Biochemist: The target is the bacterial cysteine protease YraA: MTTAAVVLIDGFEEIEALATVDILRRGGVDVTTASLTDSQVVTGGHNIPVQADAMFADVDVQGADVLIIPGGTTAFDEHDGLKKEVVARADADKYVAAICAAPMVLGGLGLLKGKNATCYPGFEKYCEGAVILDAPAVVDGKVITGHGPGWALEFALSILAEVVSVKKAAEVRSGLLLDGPNIP

The starting design is a minibinder of 64 residues: SEAAREALAAQRERLAEKALVENADGTPEDDEVVARFLYQQGVTYVDRETGEELFDSYLERRAQ

Here is the predicted structure of the unmutated complex.
Amino acid sequence: MTTAAVVLIDGFEEIEALATVDILRRGGVDVTTASLTDSQVVTGGHNIPVQADAMFADVDVQGADVLIIPGGTTAFDEHDGLKKEVVARADADKYVAAICAAPMVLGGLGLLKGKNATCYPGFEKYCEGAVILDAPAVVDGKVITGHGPGWALEFALSILAEVVSVKKAAEVRSGLLLDGPNIP
Amino acid sequence: SEAAREALAAQRERLAEKALVENADGTPEDDEVVARFLYQQGVTYVDRETGEELFDSYLERRAQ
Repeated sequence: MTTAAVVLIDGFEEIEALATVDILRRGGVDVTTASLTDSQVVTGGHNIPVQADAMFADVDVQGADVLIIPGGTTAFDEHDGLKKEVVARADADKYVAAICAAPMVLGGLGLLKGKNATCYPGFEKYCEGAVILDAPAVVDGKVITGHGPGWALEFALSILAEVVSVKKAAEVRSGLLLDGPNIP
Repeated sequence: SEAAREALAAQRERLAEKALVENADGTPEDDEVVARFLYQQGVTYVDRETGEELFDSYLERRAQ
């Protein structure tokens, strides 16, 4: 069973976090949402309260097949416990995914040096050493980055393709009707 | 930039090769689902022509 941890902090981007959880669960991934706050209820940047599955301290982050950081706020970059787990995952060559503003967490830890990546416009300066691509989602080794909330579905499908299979990602994409009415 | 286009092309080719391995014993219907996914990645990231090339290339390589 493929597993994923999605971290939540007050101000998180609801589209990015919840679309990713939804899509990965459609793909058969065991997804745990983990609160970085003192409460299991975490309120997104557009005032949607979400009950996380667990408190971050209780989640085996290193045991997860992918650690996923949504955007919406820079507060993720202020959480030392999260940053320690990110470094440990990078050192162990394990998947880390970040979207929108969240790639700054990876950039500030030196993990984007020499890598292709994407991020929310204006956050490129925090992705020190990265080659920033104008793309919905970018995969470079075990690092997966997403552009922003309008591309949350492509970001999540890229994660699914990497940690489960391309076929599973394709099946989930088709079930979401993302092929559109003008399929060739 | 040219470097960005090359990096994105390499990323999509790696995904196609991953799919060829994963779907080696798949059905023709599975191949169509995968080919459509590769088409959409090409269109989403670059343009319609690139999507068509990925669609066609995958099916040709599967037939070999």

What is the site like?

Structural biologist: It includes a loop and strand from target Leu133 to Val139, the nearby Trp151, and a mostly helical stretch from Glu154 to Ser174, with Asp179 in a loop beyond. Every structure and outcome here is computed, and none is measured.

Biochemist: Let's compare each variant with the best design so far, the incumbent. Is the binder improved by Val34Glu, in its second helix?

Structural biologist: The starting design has no reliable placement on the target, so Val34 has no assignable partners. It appears not; predicted binding worsens. The variant is just as hard to place, so contacts offer no explanation.

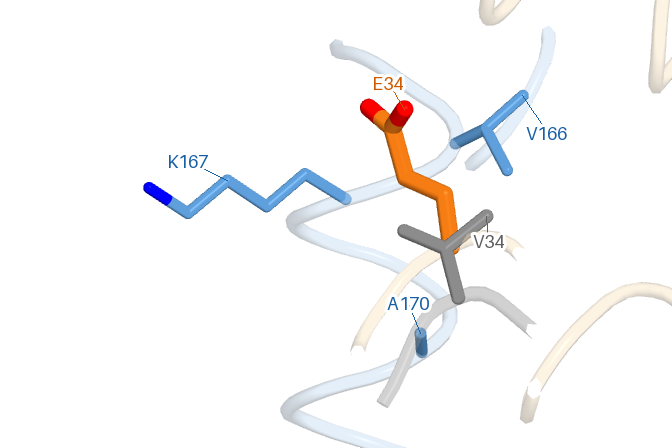
Val34Glu with target Val166, Lys167 and Ala170, the old side chain in gray, the new one in orange and target residues in blue. Only one of the repeated predictions is pictured each time, with dashes for its possible hydrogen bonds; some don't hold up in repeat predictions, and the text doesn't count them.

Biochemist: Does Ala19Val, in the first helix, show enhanced affinity over the incumbent?

Structural biologist: Ala19's neighbours are likewise uncertain. No, predicted affinity is diminished, and no clear pose emerges. Valine's branched side chain suits helices less well than alanine's, which may contribute.

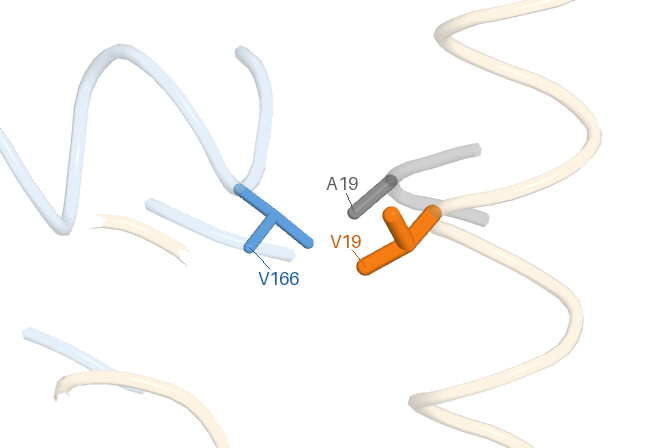
Ala19Val with target Val166.

Biochemist: Might Leu8Glu + Gln11Glu, both in the first helix, make this a weaker binder?

Structural biologist: Neither original residue has dependable contacts. Yes, it is predicted to be weaker. Both replacements add negative charge, but the placement stays unresolved and neither can be singled out.

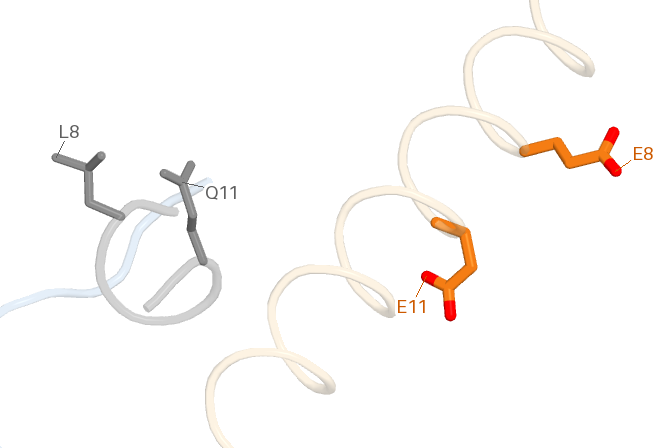
Leu8Glu + Gln11Glu, with the old binder laid onto the new pose and no target residue close enough to draw.

Biochemist: Characterise the binding outcome of Glu22Asn.

Structural biologist: Glu22 sits late in the first helix, its partners undetermined. Modelled binding is impaired. Asparagine is shorter and uncharged, but without a trustworthy pose I cannot say which difference matters.

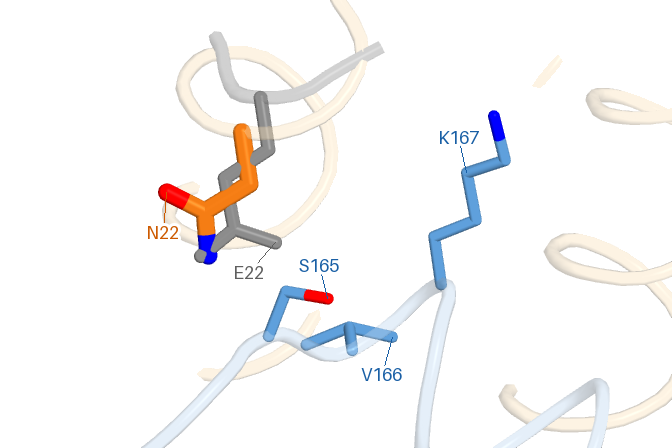
Glu22Asn with target Ser165, Val166 and Lys167.

Biochemist: Does Ala7Gly + Glu22Met leave binding intact?

Structural biologist: Neither first-helix residue can be located against the target. No, the pair impairs predicted binding, and the docking remains uncertain. Glycine could loosen the helix, or the lost charge could matter.

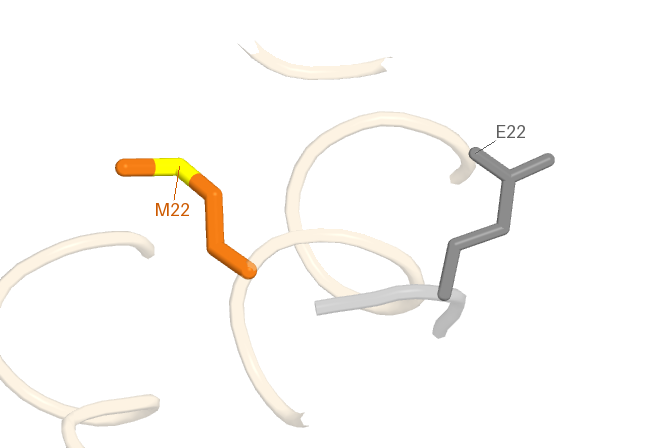
Glu22Met, with the old binder laid onto the new pose and no target residue close enough to draw.

Biochemist: Is the binder improved by Thr44Ile?

Structural biologist: Thr44, in the second helix, has no established partner. It appears so, and by a large predicted margin; this becomes the incumbent. The binder now adopts a definite pose, with Ile44 against target Trp151. A larger, wholly nonpolar side chain probably suits the indole ring better than threonine with its hydroxyl.

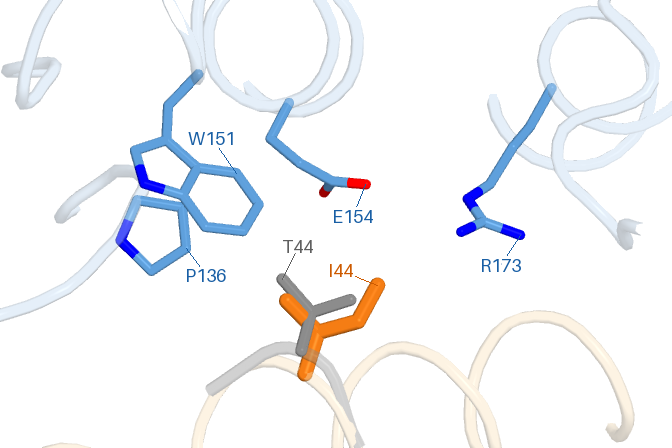
Thr44Ile with target Pro136, Trp151, Glu154 and Arg173.

Biochemist: Does Gln40Asn show enhanced affinity over this incumbent?

Structural biologist: Gln40, in the second helix, lies against target Arg173 and hydrogen-bonds to it and Asp179. No, predicted affinity is greatly diminished. Asn40 touches both, but its hydrogen bonds now involve backbone atoms, and binder Gln41 gains one to target Ser158. The shorter amide may lack the reach for the original arrangement.

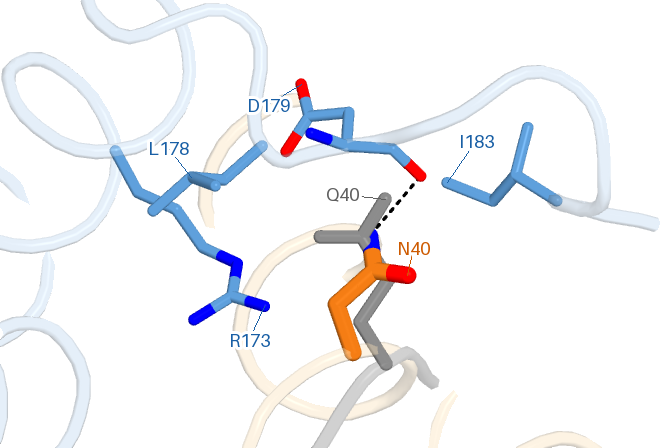
Gln40Asn with target Arg173, Leu178, Asp179 and Ile183.

Biochemist: I wonder whether Tyr45Trp makes it a weaker binder.

Structural biologist: Tyr45, also in the second helix, rests on target Ala135, Pro136 and Ala137. Yes, much weaker in the prediction. Tryptophan keeps Pro136 and Ala137 but loses Ala135. Its bulkier ring may fit poorly, and it lacks tyrosine's hydroxyl.

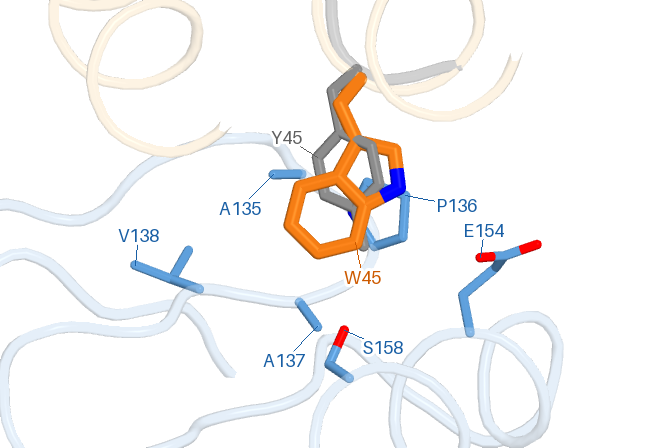
Tyr45Trp with target Ala135, Pro136, Ala137 and Ser158.

Biochemist: How would you characterise Tyr45Phe?

Structural biologist: It starts from the same tyrosine contacts. Computed binding is severely impaired. Phenylalanine meets target Pro136 and Trp151, leaving both alanines. Since only the hydroxyl is removed, that group probably helps seat the ring, which would fit the tryptophan result too.

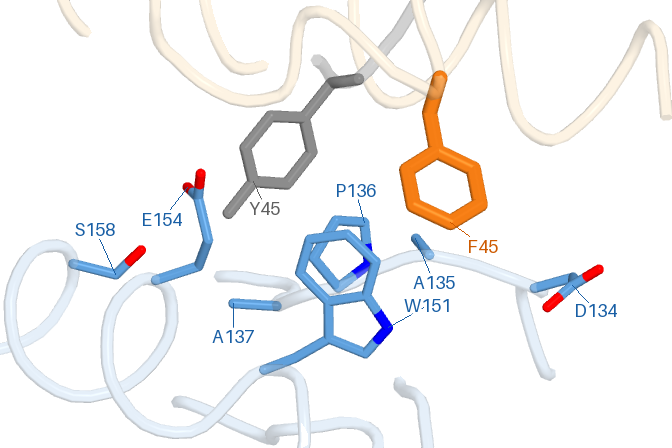
Tyr45Phe with target Ala135, Pro136, Ala137 and Trp151.

Biochemist: Does Arg36Met leave binding intact?

Structural biologist: Arg36, in the second helix, touches target Asp179. No, predicted binding falls sharply, and the binder loses its defined placement. A positive charge near that acidic residue may be useful, and methionine supplies none.

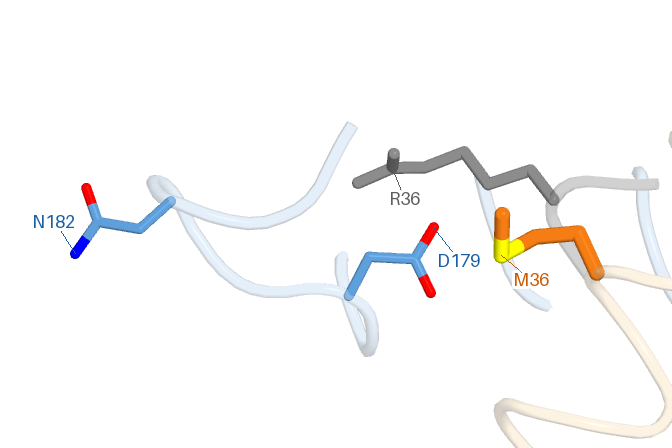
Arg36Met with target Asp179 and Asn182.

Biochemist: Is the binder improved by Val33Leu + Glu53Gln?

Structural biologist: Val33, in the second helix, contacts target Ala170 and Glu171; Glu53, in the third, has no consistent target partner. It appears so: predicted binding improves, and both replacements join the incumbent. Leu33 keeps the same neighbours, Gln53 acquires none, and binder Arg36 now touches target Ile183. Leucine may fill the space better or favor the helix, but removing a negative charge could also contribute.

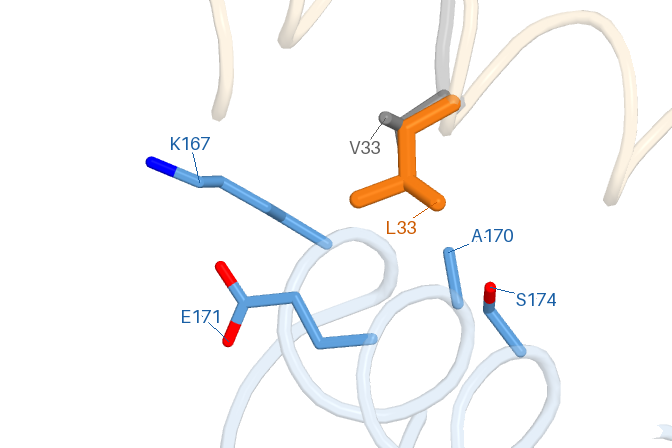
Val33Leu with target Lys167, Ala170, Glu171 and Ser174.

Biochemist: Does Gln11Arg + Lys18Met enhance affinity over the incumbent?

Structural biologist: In the first helix, Gln11 lies against target Val138, and Lys18 against target Glu162 and Val166. No, expected affinity is much diminished, and the pose becomes unreliable. Arginine might crowd the strand, or methionine might forfeit an attraction to Glu162; the effects cannot be separated.

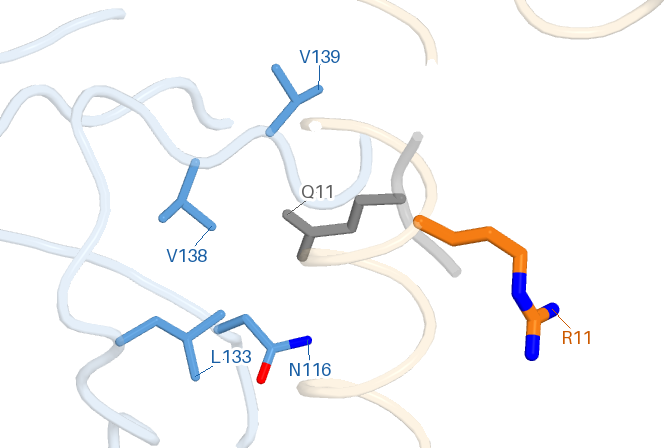
Gln11Arg, laid onto the earlier design's pose, with target Asn116, Leu133, Val138 and Val139.

Biochemist: Could you tell me whether Leu15Asn + Asp30Thr weakens the binder?

Structural biologist: Leu15, in the first helix, sits against target Val166, while Asp30, in the second, forms a salt bridge with target Lys167. Yes, it is predicted to be far weaker, with no settled placement. Losing either the hydrophobic contact or the charge pair could account for that.

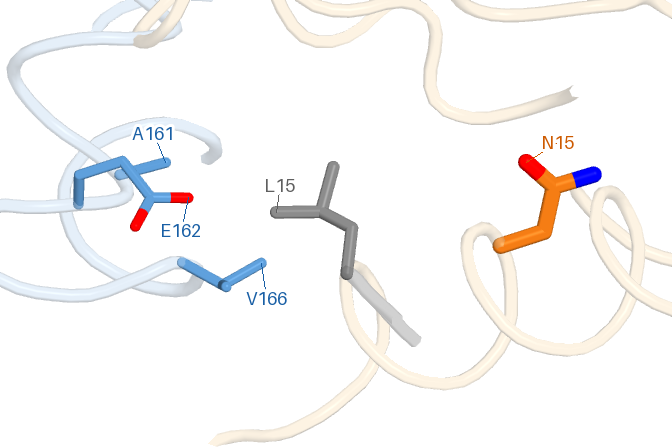
Leu15Asn, laid onto the earlier design's pose, with target Ala161, Glu162 and Val166.

Biochemist: Characterise the outcome of Glu22Arg.

Structural biologist: In the incumbent, Glu22 touches target Ser165 and hydrogen-bonds to the backbone of Val166. Modelled binding is heavily impaired, and the pose is no longer dependable. A carboxylate can accept a hydrogen bond from a backbone NH, whereas arginine's side chain cannot. A need for an acceptor with this reach would also fit the earlier asparagine and methionine variants.

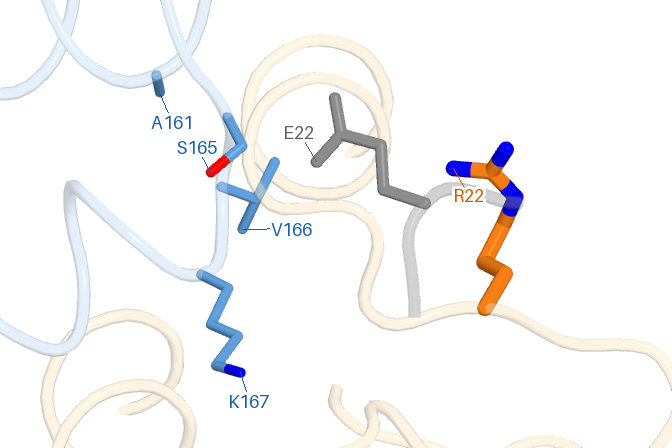
Glu22Arg, laid onto the earlier design's pose, with target Ser165, Val166 and Lys167.

Biochemist: Does Tyr45Phe + Arg48Glu leave binding intact?

Structural biologist: Tyr45 covers target Ala135 through Ala137; Arg48, in the third helix, makes no lasting target contact. No, predicted binding suffers greatly. Phe45 again meets target Pro136 and Trp151, Glu48 finds no regular partner, and binder Gln40 gains a hydrogen bond to target Arg173. Tyr45Phe was very costly alone, so it is the likelier cause, though Arg48Glu's own effect is unknown.

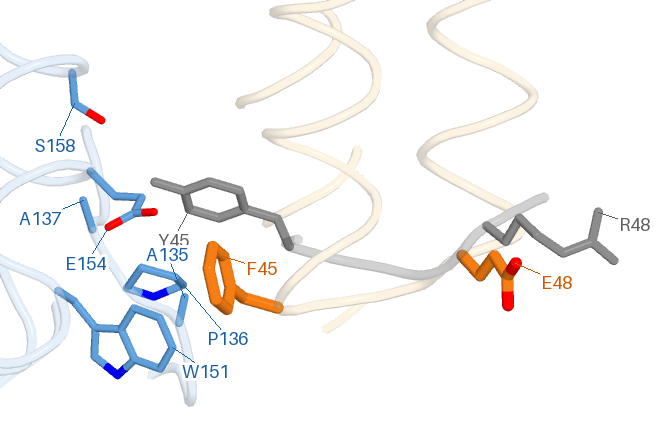
Tyr45Phe + Arg48Glu with target Ala135, Pro136, Ala137 and Trp151.

Biochemist: Is the binder improved by Arg12Met?

Structural biologist: Arg12, in the first helix, has no persistent target contact. It appears so; predicted binding improves, making this the incumbent. Met12 has no steady partner either, but hydrogen bonds appear from binder Gln11 to the target Ala137 backbone and from binder Tyr45 to target Ser158. Meanwhile, binder Arg36 leaves target Ile183, and binder Gln41 loses a hydrogen bond to target Glu154. The benefit is presumably indirect, perhaps through how the helices settle.

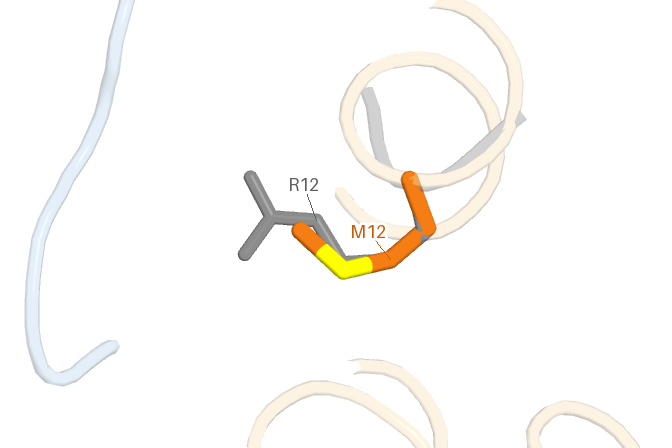
Arg12Met, with no target residue close enough to draw.

Biochemist: Which design is best overall?

Structural biologist: The one carrying Arg12Met + Val33Leu + Thr44Ile + Glu53Gln, which has a confidently modelled interface and far better predicted binding than the start: SEAAREALAAQMERLAEKALVENADGTPEDDELVARFLYQQGVIYVDRETGEQLFDSYLERRAQ

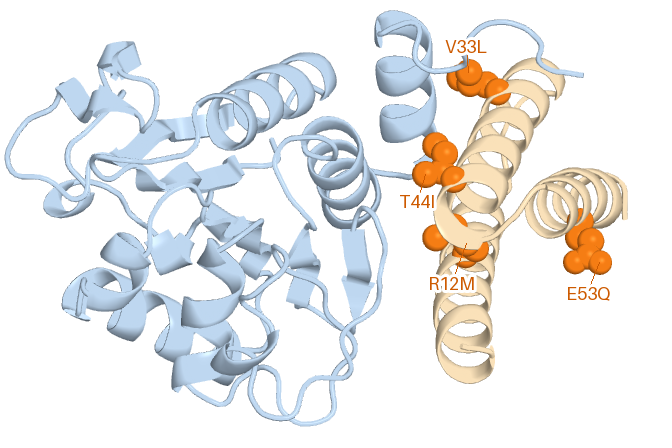
The whole final complex, target pale blue and binder pale orange, with side chains that differ from the start as orange spheres.

Biochemist: So what does this target want from a binder?

Structural biologist: The predictions favor two helices presenting nonpolar contacts among well-placed polar groups. On the binder's second helix, they favor isoleucine at 44 against target Trp151, and tyrosine at 45 lying on target Ala135 through Ala137 while hydrogen-bonding to Ser158 and the Ala137 backbone. They prefer glutamine's reach at 40, beside target Arg173, and arginine at 36. Binder Leu33 and Phe37 cover the target helix around Ala170, though neither is tested alone.

On the first helix, they favor glutamate at 22 for the target Val166 backbone, while binder Leu15, Lys18 and Ala19 surround that valine. Binder Gln11 bonds to the target strand and binder Asp30 pairs with target Lys167, but positions 11, 15, 18 and 30 are probed only in paired replacements.

The predictions argue against phenylalanine or tryptophan at 45, threonine at 44, a shorter amide at 40, methionine at 36 and charge reversal at 22.